The target was a DUF2935 domain-containing protein from Clostridia, and the binder was a nanobody.

Target sequence: MYCFTYASSYDCVFNELILWSDISSEHPIVAKTLADLSGKKLSKDIEEKLNSFQRDFADFKKKVVQTREQLVYNQYYRNDIGGELRKLISEFLIMDEKFLKFIEELKKVAPEDKVWQTLMGHFIEEQTFMKKLFEDLKLQMD

Starting nanobody, numbered sequentially along the chain: QVQLQESGGGLVQAGGSLRLSCAASGNPFSLLYMGWYRQAPGKEREFVAAITLLGSTAYADSVKGRFTISRDNAKNTVYLQMNSLKPEDTAVYYCASGVGKYWGQGTQVTVSS

Predicted complex (target, then binder):
């Protein structure tokens, strides 16, 4: 089950976190692929940041899956599922805010490249929607 | 601007199969991920399946093992193969792009007992 805009269960919130961590980890890969196909040479600093964000979002997905599994097998943790989800959502929102700031740096890599700017615009739209979605879901975990 | 056009809905007997298609036109980068949602009469819209540009998939628990989402990036088309259909799968099925900014008009799926 997925929440869409309303947390009908804790399971739907876990599924949203997994889906959006996948989406977020793909954005650095897509950016690198477009740069390669268009003959752009990204600076070493930009490439390292892209790789770091990709790993951080992928690792966060693993953390969400592991946390969900622990809550299934350990009755002591089941009494605070809402608290654990609030912590995960807060961590994800911090990661998203850092990534949104980095996308503004990425836009400056090729300011006159319309295709590049369009891609960065899509990243911003998706990450901004994600921010609002998880802000709303976090409020429902209380 | 992105336009989404669903096809493949219809009437089918329980246990049957249908394949929904969603053809997307417009800016291809707005298709970073695609999803299927459904709404039964008197119920809220619910998530069915999603696929990312790079092919990672997610499914609602109610359809896992029965439904398969796939995409053809050369045709900008997303598919939903629906097998072992149940009357509970009766709904209007909507294709959506990205963050739900663009929605299709929906296609009716009716599963008779």
């Amino acid at each position: 089950m997925y929440c869409f805009t309303y947390a009908s269960s804790y399971d739907c919130v876990f599924n949203e976190l997994i889906l959006w961590s996948d989406i977020s980890s793909e954005h650095p890969i897509v950016a690198k692929t477009l740069a390669d196909l268009s003959g752009k040479k990204l600076s070493k600093d930009i490439e390292e940041k892209l790789n770091s964000f990709q790993r951080d979002f992928a690792d966060f997905k693993k953390k969400v899956v592991q946390t969900r599994e622990q809550l299934v097998y350990n009755q002591y943790y089941r009494n605070d599922i809402g608290g654990e989800l609030r912590k995960l959502i807060s961590e994800f929102l911090i990661m998203d805010e850092k990534f949104l700031k980095f996308i503004e740096e990425l836009k400056k890599v090729a300011p006159e490249d319309k295709v590049w700017q369009t891609l960065m615009g899509h990243f911003i739209e998706e990450q901004t929607f994600m921010k609002k979605l998880f802000e709303d879901l976090k409020l429902q975990m209380d | 601007q992105v336009q989404l056009q669903e096809s493949g809905g219809g009437l089918v007997q329980a246990g049957g199969s249908l394949r929904l298609s969603c053809a997307a036109s417009g800016n291809p980068f707005s298709l970073l991920y695609m999803g299927w949602y459904r709404q039964a009469p008197g119920k809220e819209r619910e998530f069915v399946a999603a696929i990312t540009l790079l092919g990672s998939t997610a499914y609602a628990d109610s359809v896992k093992g029965r439904f398969t989402i796939s995409r053809d990036n050369a045709k900008n088309t997303v598919y939903l193969q629906m097998n072992s259909l149940k009357p509970e799968d009766t709904a209007v099925y909507y294709c959506a792009s990205g963050v739900g900014k663009y929605w299709g008009q929906g296609t009716q799926v009716t599963v008779s007992s």

The structures, and the direction in which each replacement shifted binding, were predicted by computation and were not confirmed by experiment.

The first mutant carried p.Leu32Tyr + p.Leu53Phe, in CDR1 and CDR2 of the nanobody, and was compared with the starting nanobody, which was then the running best. The pair was disfavored by the calculation, and the starting sequence was kept. Neither version gave a binding pose that could be trusted, so no contact could be named for either residue. The contacts therefore did not explain the result, and the two replacements could not be told apart.

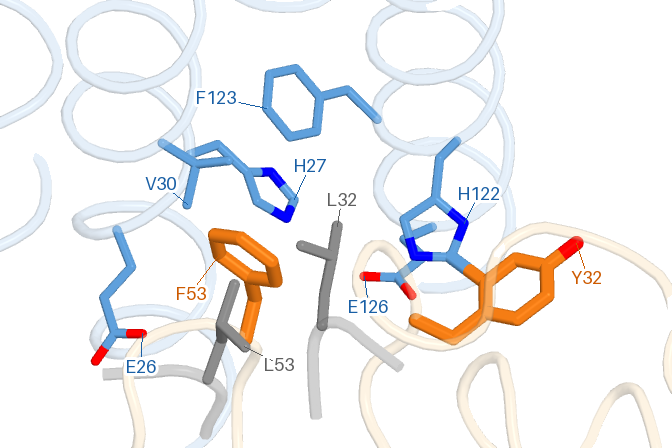
Close-up of p.Leu32Tyr + p.Leu53Phe, with the old side chains in gray, the new ones in orange and target residues, among them His122 and Phe123, in blue. Each close-up shows one of several predicted models, with close polar atoms joined by dashes; some don't hold up in repeat predictions, and the text doesn't count them.

The next mutant was p.Asn27Ile, in CDR1. It was predicted to be harmless, ranking about level with the running best, which stayed as it was. The exchange turned a polar side chain into a greasy, branched one, but the pose remained unreliable before and after. Nothing could be said about what either residue did at the interface.

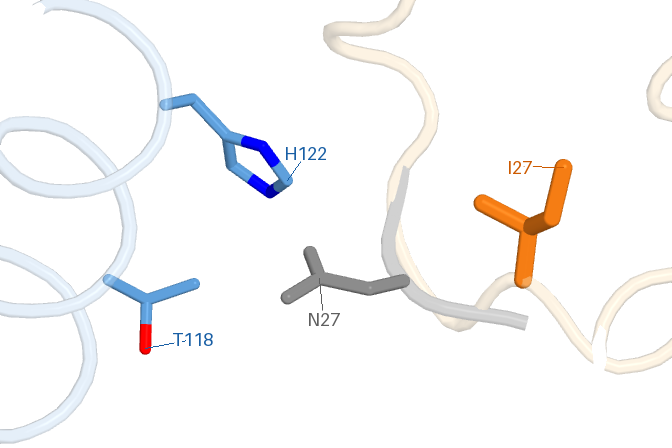
Close-up of p.Asn27Ile, with target residues Thr118 and His122.

At position 32 in CDR1, p.Leu32Asn was then tried alone. The modelled interaction got weaker, and leucine was retained. Asparagine is smaller and more polar than leucine, and a loss of greasy surface may have counted against it. This remained a guess, because no dependable pose showed what either side chain touched.

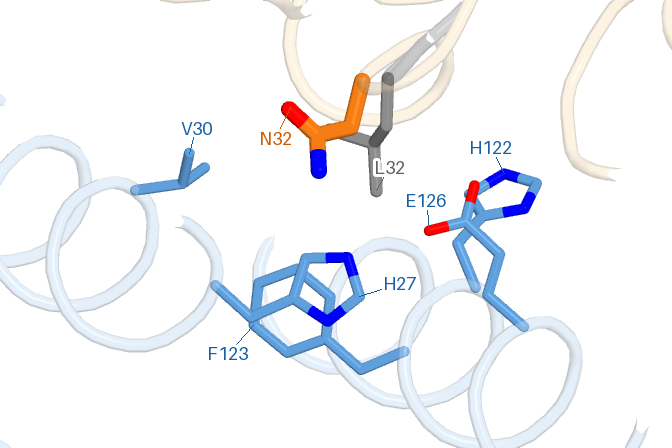
Close-up of p.Leu32Asn, with target residues including His122, Phe123 and Glu126.

The mutant p.Gly100Lys changed a residue in CDR3. The modelled interface improved, and Lys100 entered the running best. Glycine has no side chain to offer, and no contact had been assigned to it. The lysine came into light contact with Met1 and Phe129 of the target. Its long side chain probably helped by reaching a surface that glycine could not, although such slight contacts may not account for the whole gain.

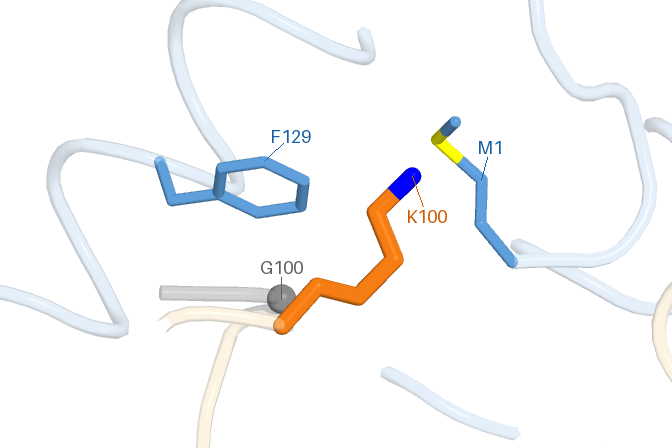
Close-up of p.Gly100Lys, with target residues Met1 and Phe129.

Two replacements were then combined, p.Phe29Tyr + p.Ser56Thr, in CDR1 and CDR2. The mutant was predicted to be strongly harmful and was dropped. In the running best, Phe29 was packed against Val115, Thr118, Leu119 and His122 of the target, while Ser56 lightly met Asp22 and Glu26. With both residues changed, the model no longer placed the nanobody reliably. Tyrosine's added hydroxyl may have suited the largely greasy surroundings of Phe29 poorly, but the share of each replacement was not isolated.

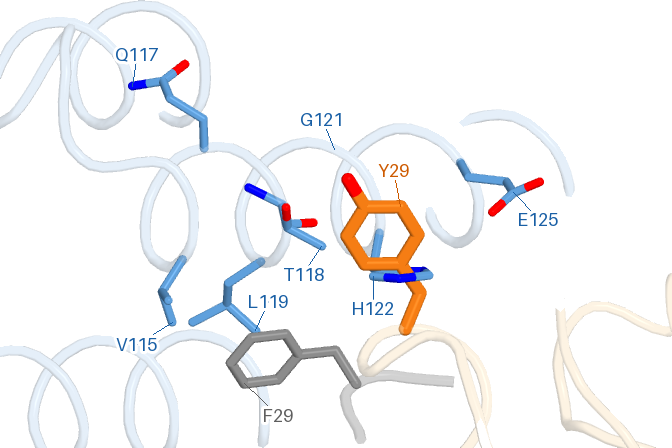
Close-up of p.Phe29Tyr, laid onto the earlier design's pose, with target residues including Val115, Leu119 and His122.

In CDR2, p.Leu53Val was tested alone. The modelled interaction got much weaker, so Leu53 stayed. It had been packed against Val30 of the target, and that arrangement was no longer predicted with any certainty once valine was present. Valine is just as greasy but smaller, which suggests that the reach of leucine mattered here.

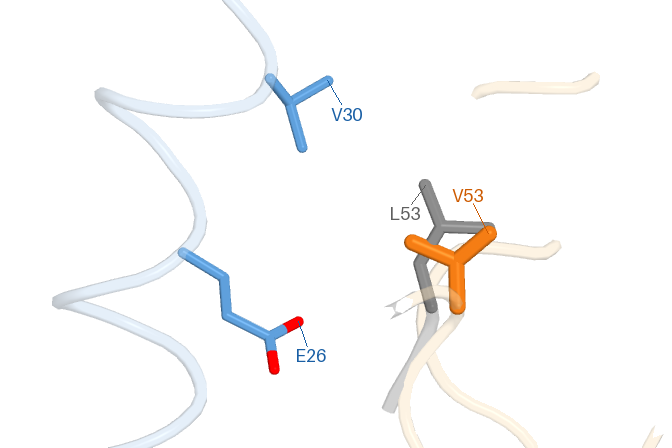
Close-up of p.Leu53Val, laid onto the earlier design's pose, with target residues Glu26 and Val30.

The following mutant joined p.Phe29His in CDR1 to p.Thr52His + p.Tyr59Val in CDR2. The calculation disfavored it heavily, and the running best was unchanged. Three sets of contacts were at stake: the packing of Phe29 on Val115, Thr118, Leu119 and His122; the hydrogen bond and packing of Thr52 on Glu26; and a light touch of Tyr59 on Tyr2. None was recovered in a reliable pose. Putting a more polar ring in place of Phe29 may have contributed, but the three effects could not be separated.

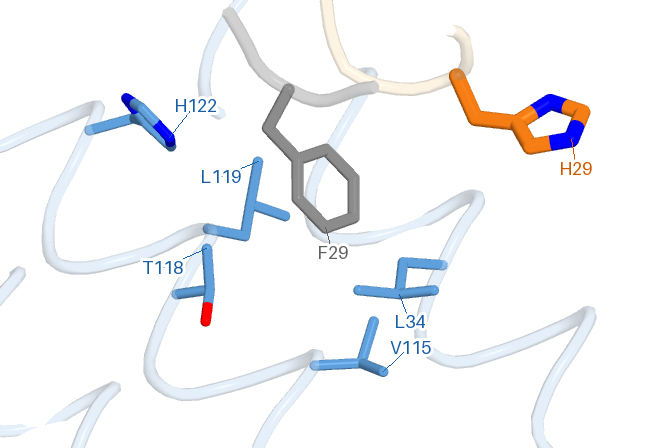
Close-up of p.Phe29His, laid onto the earlier design's pose, with target residues including Leu34, Leu119 and His122.

Position 27 in CDR1 was revisited with p.Asn27Asp. This replacement was predicted to be helpful, and Asp27 was carried forward. The contacts did not make the reason plain: Asn27 had formed a hydrogen bond with His122 of the target, whereas Asp27 showed only a light contact with Thr118. The new side chain is similar in size but negatively charged, and the listed contacts did not show how that charge would help.

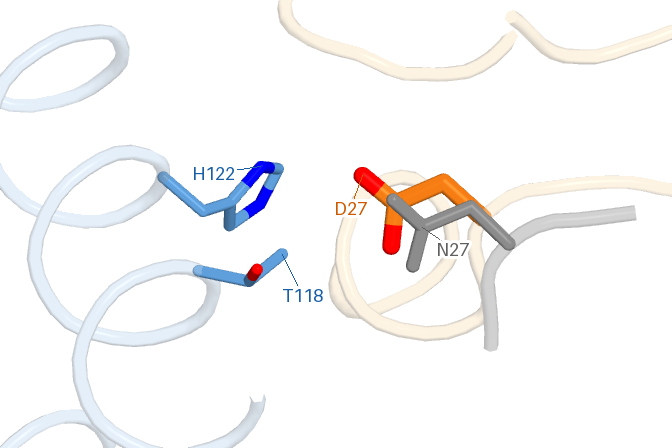
Close-up of p.Asn27Asp, with target residues Thr118 and His122.

The mutant p.Asp27Pro + p.Tyr33Met + p.Leu54Pro altered two CDR1 residues and one in CDR2. The modelled interface deteriorated severely, and all three replacements were discarded. Asp27 had grazed Thr118, Tyr33 had packed against Leu19, Trp20 and Ile23, and Leu54 had packed against Glu26 and Ile29. The mutant had no trustworthy pose. Proline restricts the backbone, so two prolines may have disturbed the loops, but the loss of the Tyr33 ring was an equally open explanation.

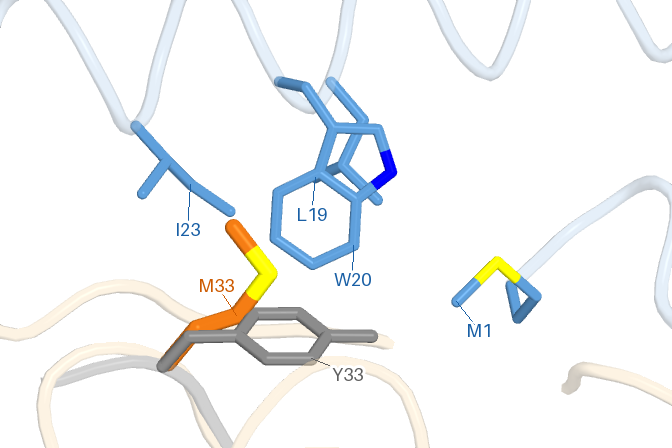
Close-up of p.Tyr33Met, laid onto the earlier design's pose, with target residues including Leu19, Trp20 and Ile23.

The single replacement p.Leu53Tyr came next, in CDR2. It was predicted to be very harmful, and leucine was kept. The predicted pose moved: Tyr53 no longer packed against Val30 and only brushed Glu26. Elsewhere, Tyr33 lost its packing on Leu19, and Tyr37 lost a hydrogen bond to the backbone of Met1. The bulkier tyrosine was apparently not accommodated against Val30 in this version of the interface.

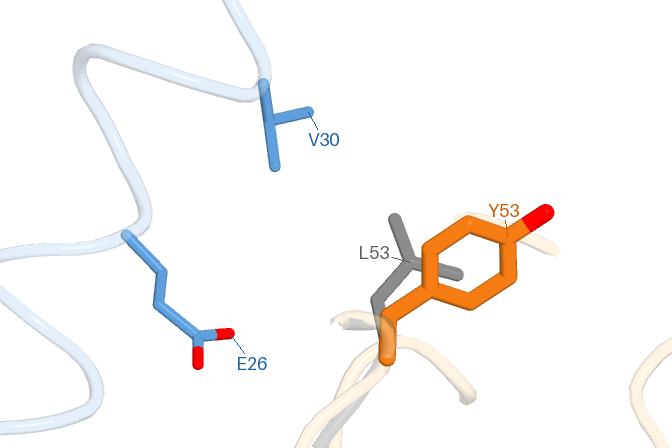
Close-up of p.Leu53Tyr, with target residues Glu26 and Val30.

In CDR3, p.Lys101His was examined. The modelled interaction weakened greatly, and Lys101 was retained. The lysine had made a salt bridge with Glu125 of the target, while the histidine kept no lasting contact there. Histidine is shorter and usually mostly uncharged near neutral pH, so it was probably a poor partner for the glutamate. The pose also shifted, with the loss of the Tyr37 hydrogen bond to the backbone of Met1 and of the packing of Lys100 on Met1.

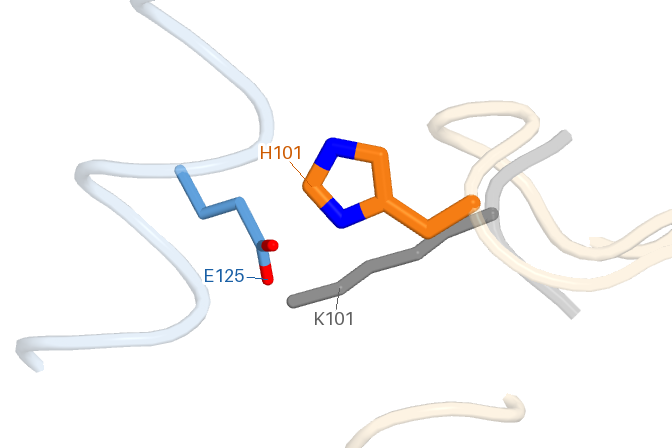
Close-up of p.Lys101His, with target residue Glu125.

A third replacement at position 32 in CDR1, p.Leu32Lys, was tried alone. The calculation disfavored it by a wide margin, and leucine again remained. Leu32 had been packed against His122 and Phe123, and no dependable arrangement survived the change. A charged side chain was probably a poor substitute for a greasy one beside Phe123.

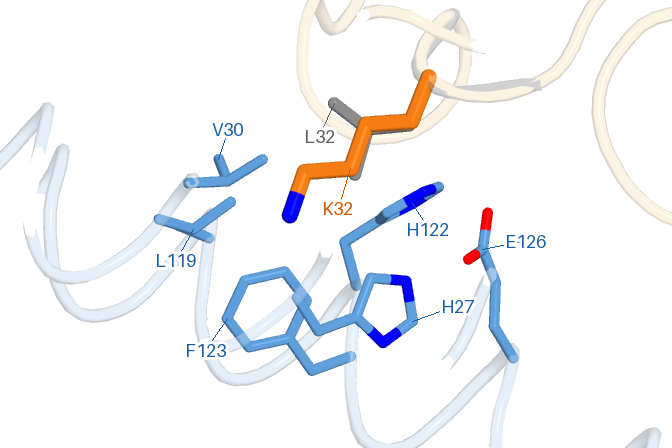
Close-up of p.Leu32Lys, laid onto the earlier design's pose, with target residues including Leu119, His122 and Phe123.

The mutant p.Leu53Tyr + p.Val99Gly combined a CDR2 change with one in CDR3. The modelled interface became far worse, and neither replacement was adopted. Leu53 had packed against Val30, and Val99 against Glu126 and Phe129; no reliable pose showed either contact afterwards. Since p.Leu53Tyr had already been very unfavorable alone, this result did not reveal what glycine did at position 99.

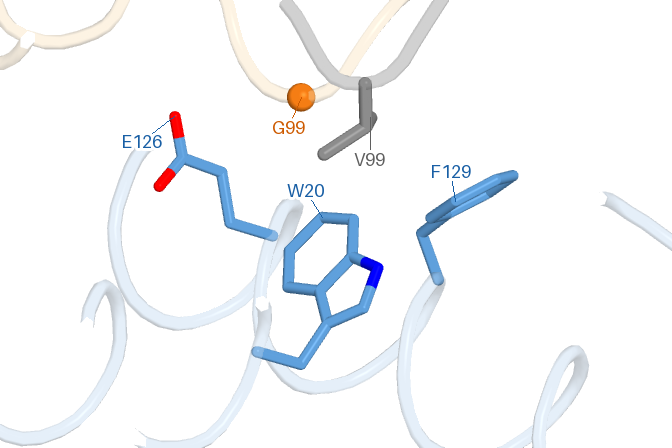
Close-up of p.Val99Gly, with target residues Trp20, Glu126 and Phe129.

Next came p.Asp27His + p.Phe29Leu in CDR1, together with p.Ala58Leu in CDR2. The mutant was predicted to be strongly harmful, and the running best stood. Phe29 had supplied the broadest of the affected contacts, on Val115, Thr118, Leu119 and His122, while Asp27 and Ala58 had only lightly met Thr118 and Tyr2. The pose became unreliable. Leucine is greasy but lacks an aromatic ring, which may have mattered, though the other two changes could not be excluded.

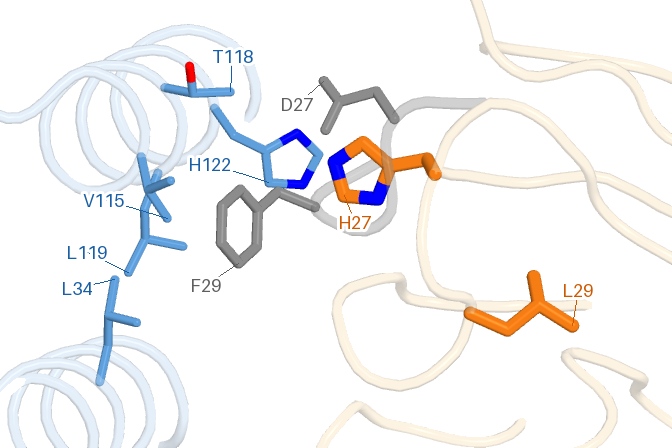
Close-up of p.Asp27His + p.Phe29Leu, laid onto the earlier design's pose, with target residues including Thr118, Leu119 and His122.

Another triple mutant contained p.Phe29His + p.Tyr33Lys in CDR1 and p.Leu53Ile in CDR2. The modelled interaction was again much weaker, and nothing was carried forward. The packing of Phe29 on the Val115 to His122 stretch, of Tyr33 on Leu19, Trp20 and Ile23, and of Leu53 on Val30 was no longer seen in a trustworthy pose. Two aromatic rings had given way to more polar side chains, a likely cost on greasy surfaces, but no single culprit could be named.

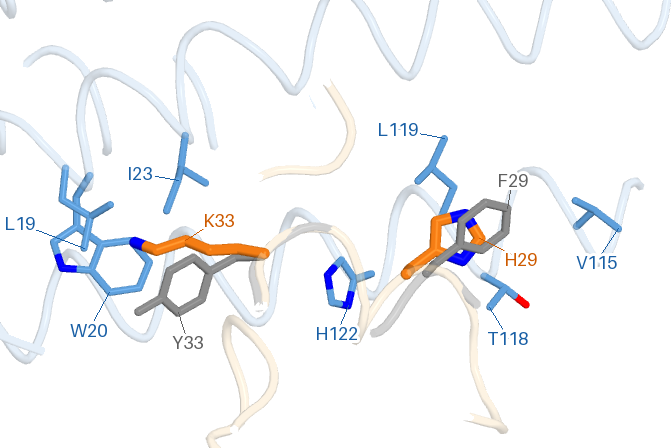
Close-up of p.Phe29His + p.Tyr33Lys, laid onto the earlier design's pose, with target residues including Trp20, Ile23, Leu119 and His122.

The mutant p.Ala58Tyr + p.Val99Gly paired a CDR2 replacement with one in CDR3. The calculation favored it, and both changes joined the running best. Ala58 had lightly touched Tyr2; Tyr58 packed against Leu19 and Asp22 and formed a hydrogen bond with Asp22. Gly99 kept only slight contacts with Trp20, Glu126 and Phe129, where valine had packed on the last two. Ser56 gained a hydrogen bond to Asp22, Thr52 packed on Ile23 and Glu44 on Tyr6, while Tyr37 and Lys100 lost their contacts with Met1. The large, partly polar tyrosine plausibly helped, but the pair was not separated.

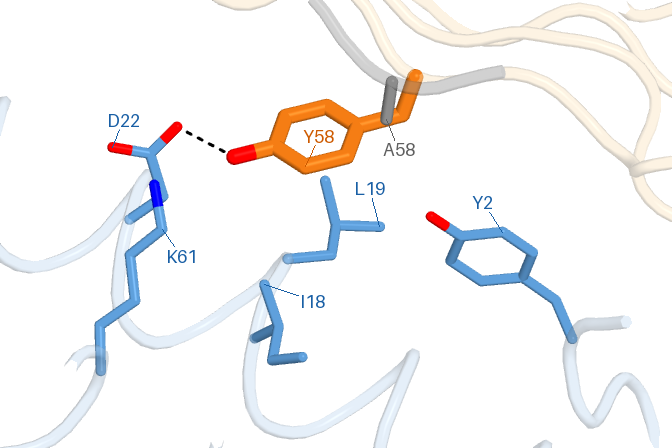
Close-up of p.Ala58Tyr, with target residues including Leu19, Asp22 and Lys61.

The mutant p.Met34Ala + p.Leu53Tyr + p.Ser56Arg changed one CDR1 and two CDR2 residues. The modelled interface improved, and all three replacements were accepted. Arg56 exchanged the serine's hydrogen bond to Asp22 for salt bridges with Asp22 and Glu26, a natural match of opposite charges, although it also lay near the like-charged Lys61. Tyr53 this time kept the packing on Val30. Position 34 had no steady target contact before or after. Phe29 lost its packing on Thr118, and Glu44 its packing on Tyr6. The gain belonged to the set, since no replacement was tested alone in this background.

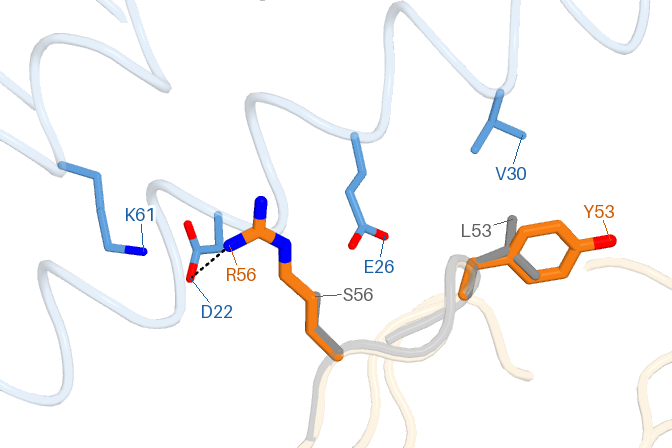
Close-up of p.Leu53Tyr + p.Ser56Arg, with target residues Asp22, Glu26, Val30 and Lys61.

This mutant was the overall best. It was predicted to be far better than the starting nanobody, and its modelled pose was confident.

Final nanobody: QVQLQESGGGLVQAGGSLRLSCAASGDPFSLLYAGWYRQAPGKEREFVAAITYLGRTYYADSVKGRFTISRDNAKNTVYLQMNSLKPEDTAVYYCASGGKKYWGQGTQVTVSS

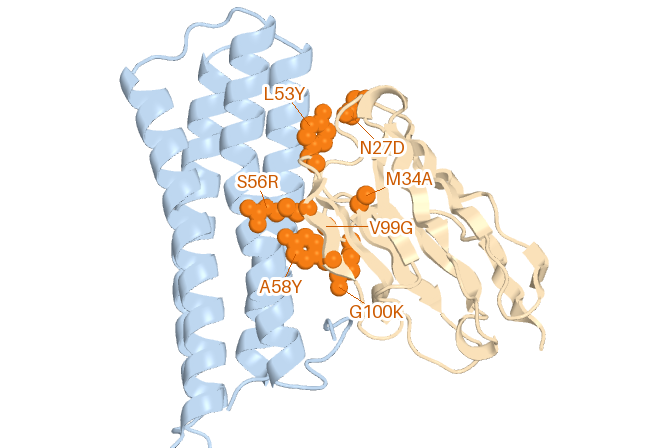
The whole final complex, with the target in pale blue, the nanobody in pale orange and the side chains that differ from the start as orange spheres.

Taken together, the predictions favored a nanobody that set greasy and aromatic CDR1 side chains against the target's helices and surrounded them with well-placed charges. Phe29 rested on Leu34, Val115, Leu119 and His122; tyrosine, histidine and leucine all appeared there in strongly unfavorable mutants, though always with other changes. Leu32 was best left greasy, as asparagine and lysine were each disfavored alone. Tyr33 packed on Leu19, Trp20 and Ile23, and mutants without its ring fared badly, again only in combination.

Charge was favored where it met its opposite. Lys101 paired with Glu125, and histidine was a poor replacement. Arg56 faced Asp22 and Glu26, with support from Tyr58 on Leu19 and Asp22, although both arrived in combinations. Asp27 was favored over asparagine, and in the final model it formed a hydrogen bond with His122. Lys100 was favored over glycine and finally packed on Phe4 and Phe129.

Position 53 called for a side chain that could pack on Val30. Valine was too little, and tyrosine was harmful in the earlier background yet accepted in the final one, so its value depended on its neighbors. The predictions thus advised against trimming or adding charge to the greasy CDR1 contacts, against giving up the lysine opposite Glu125, and, more tentatively, against placing prolines in the contacting loops.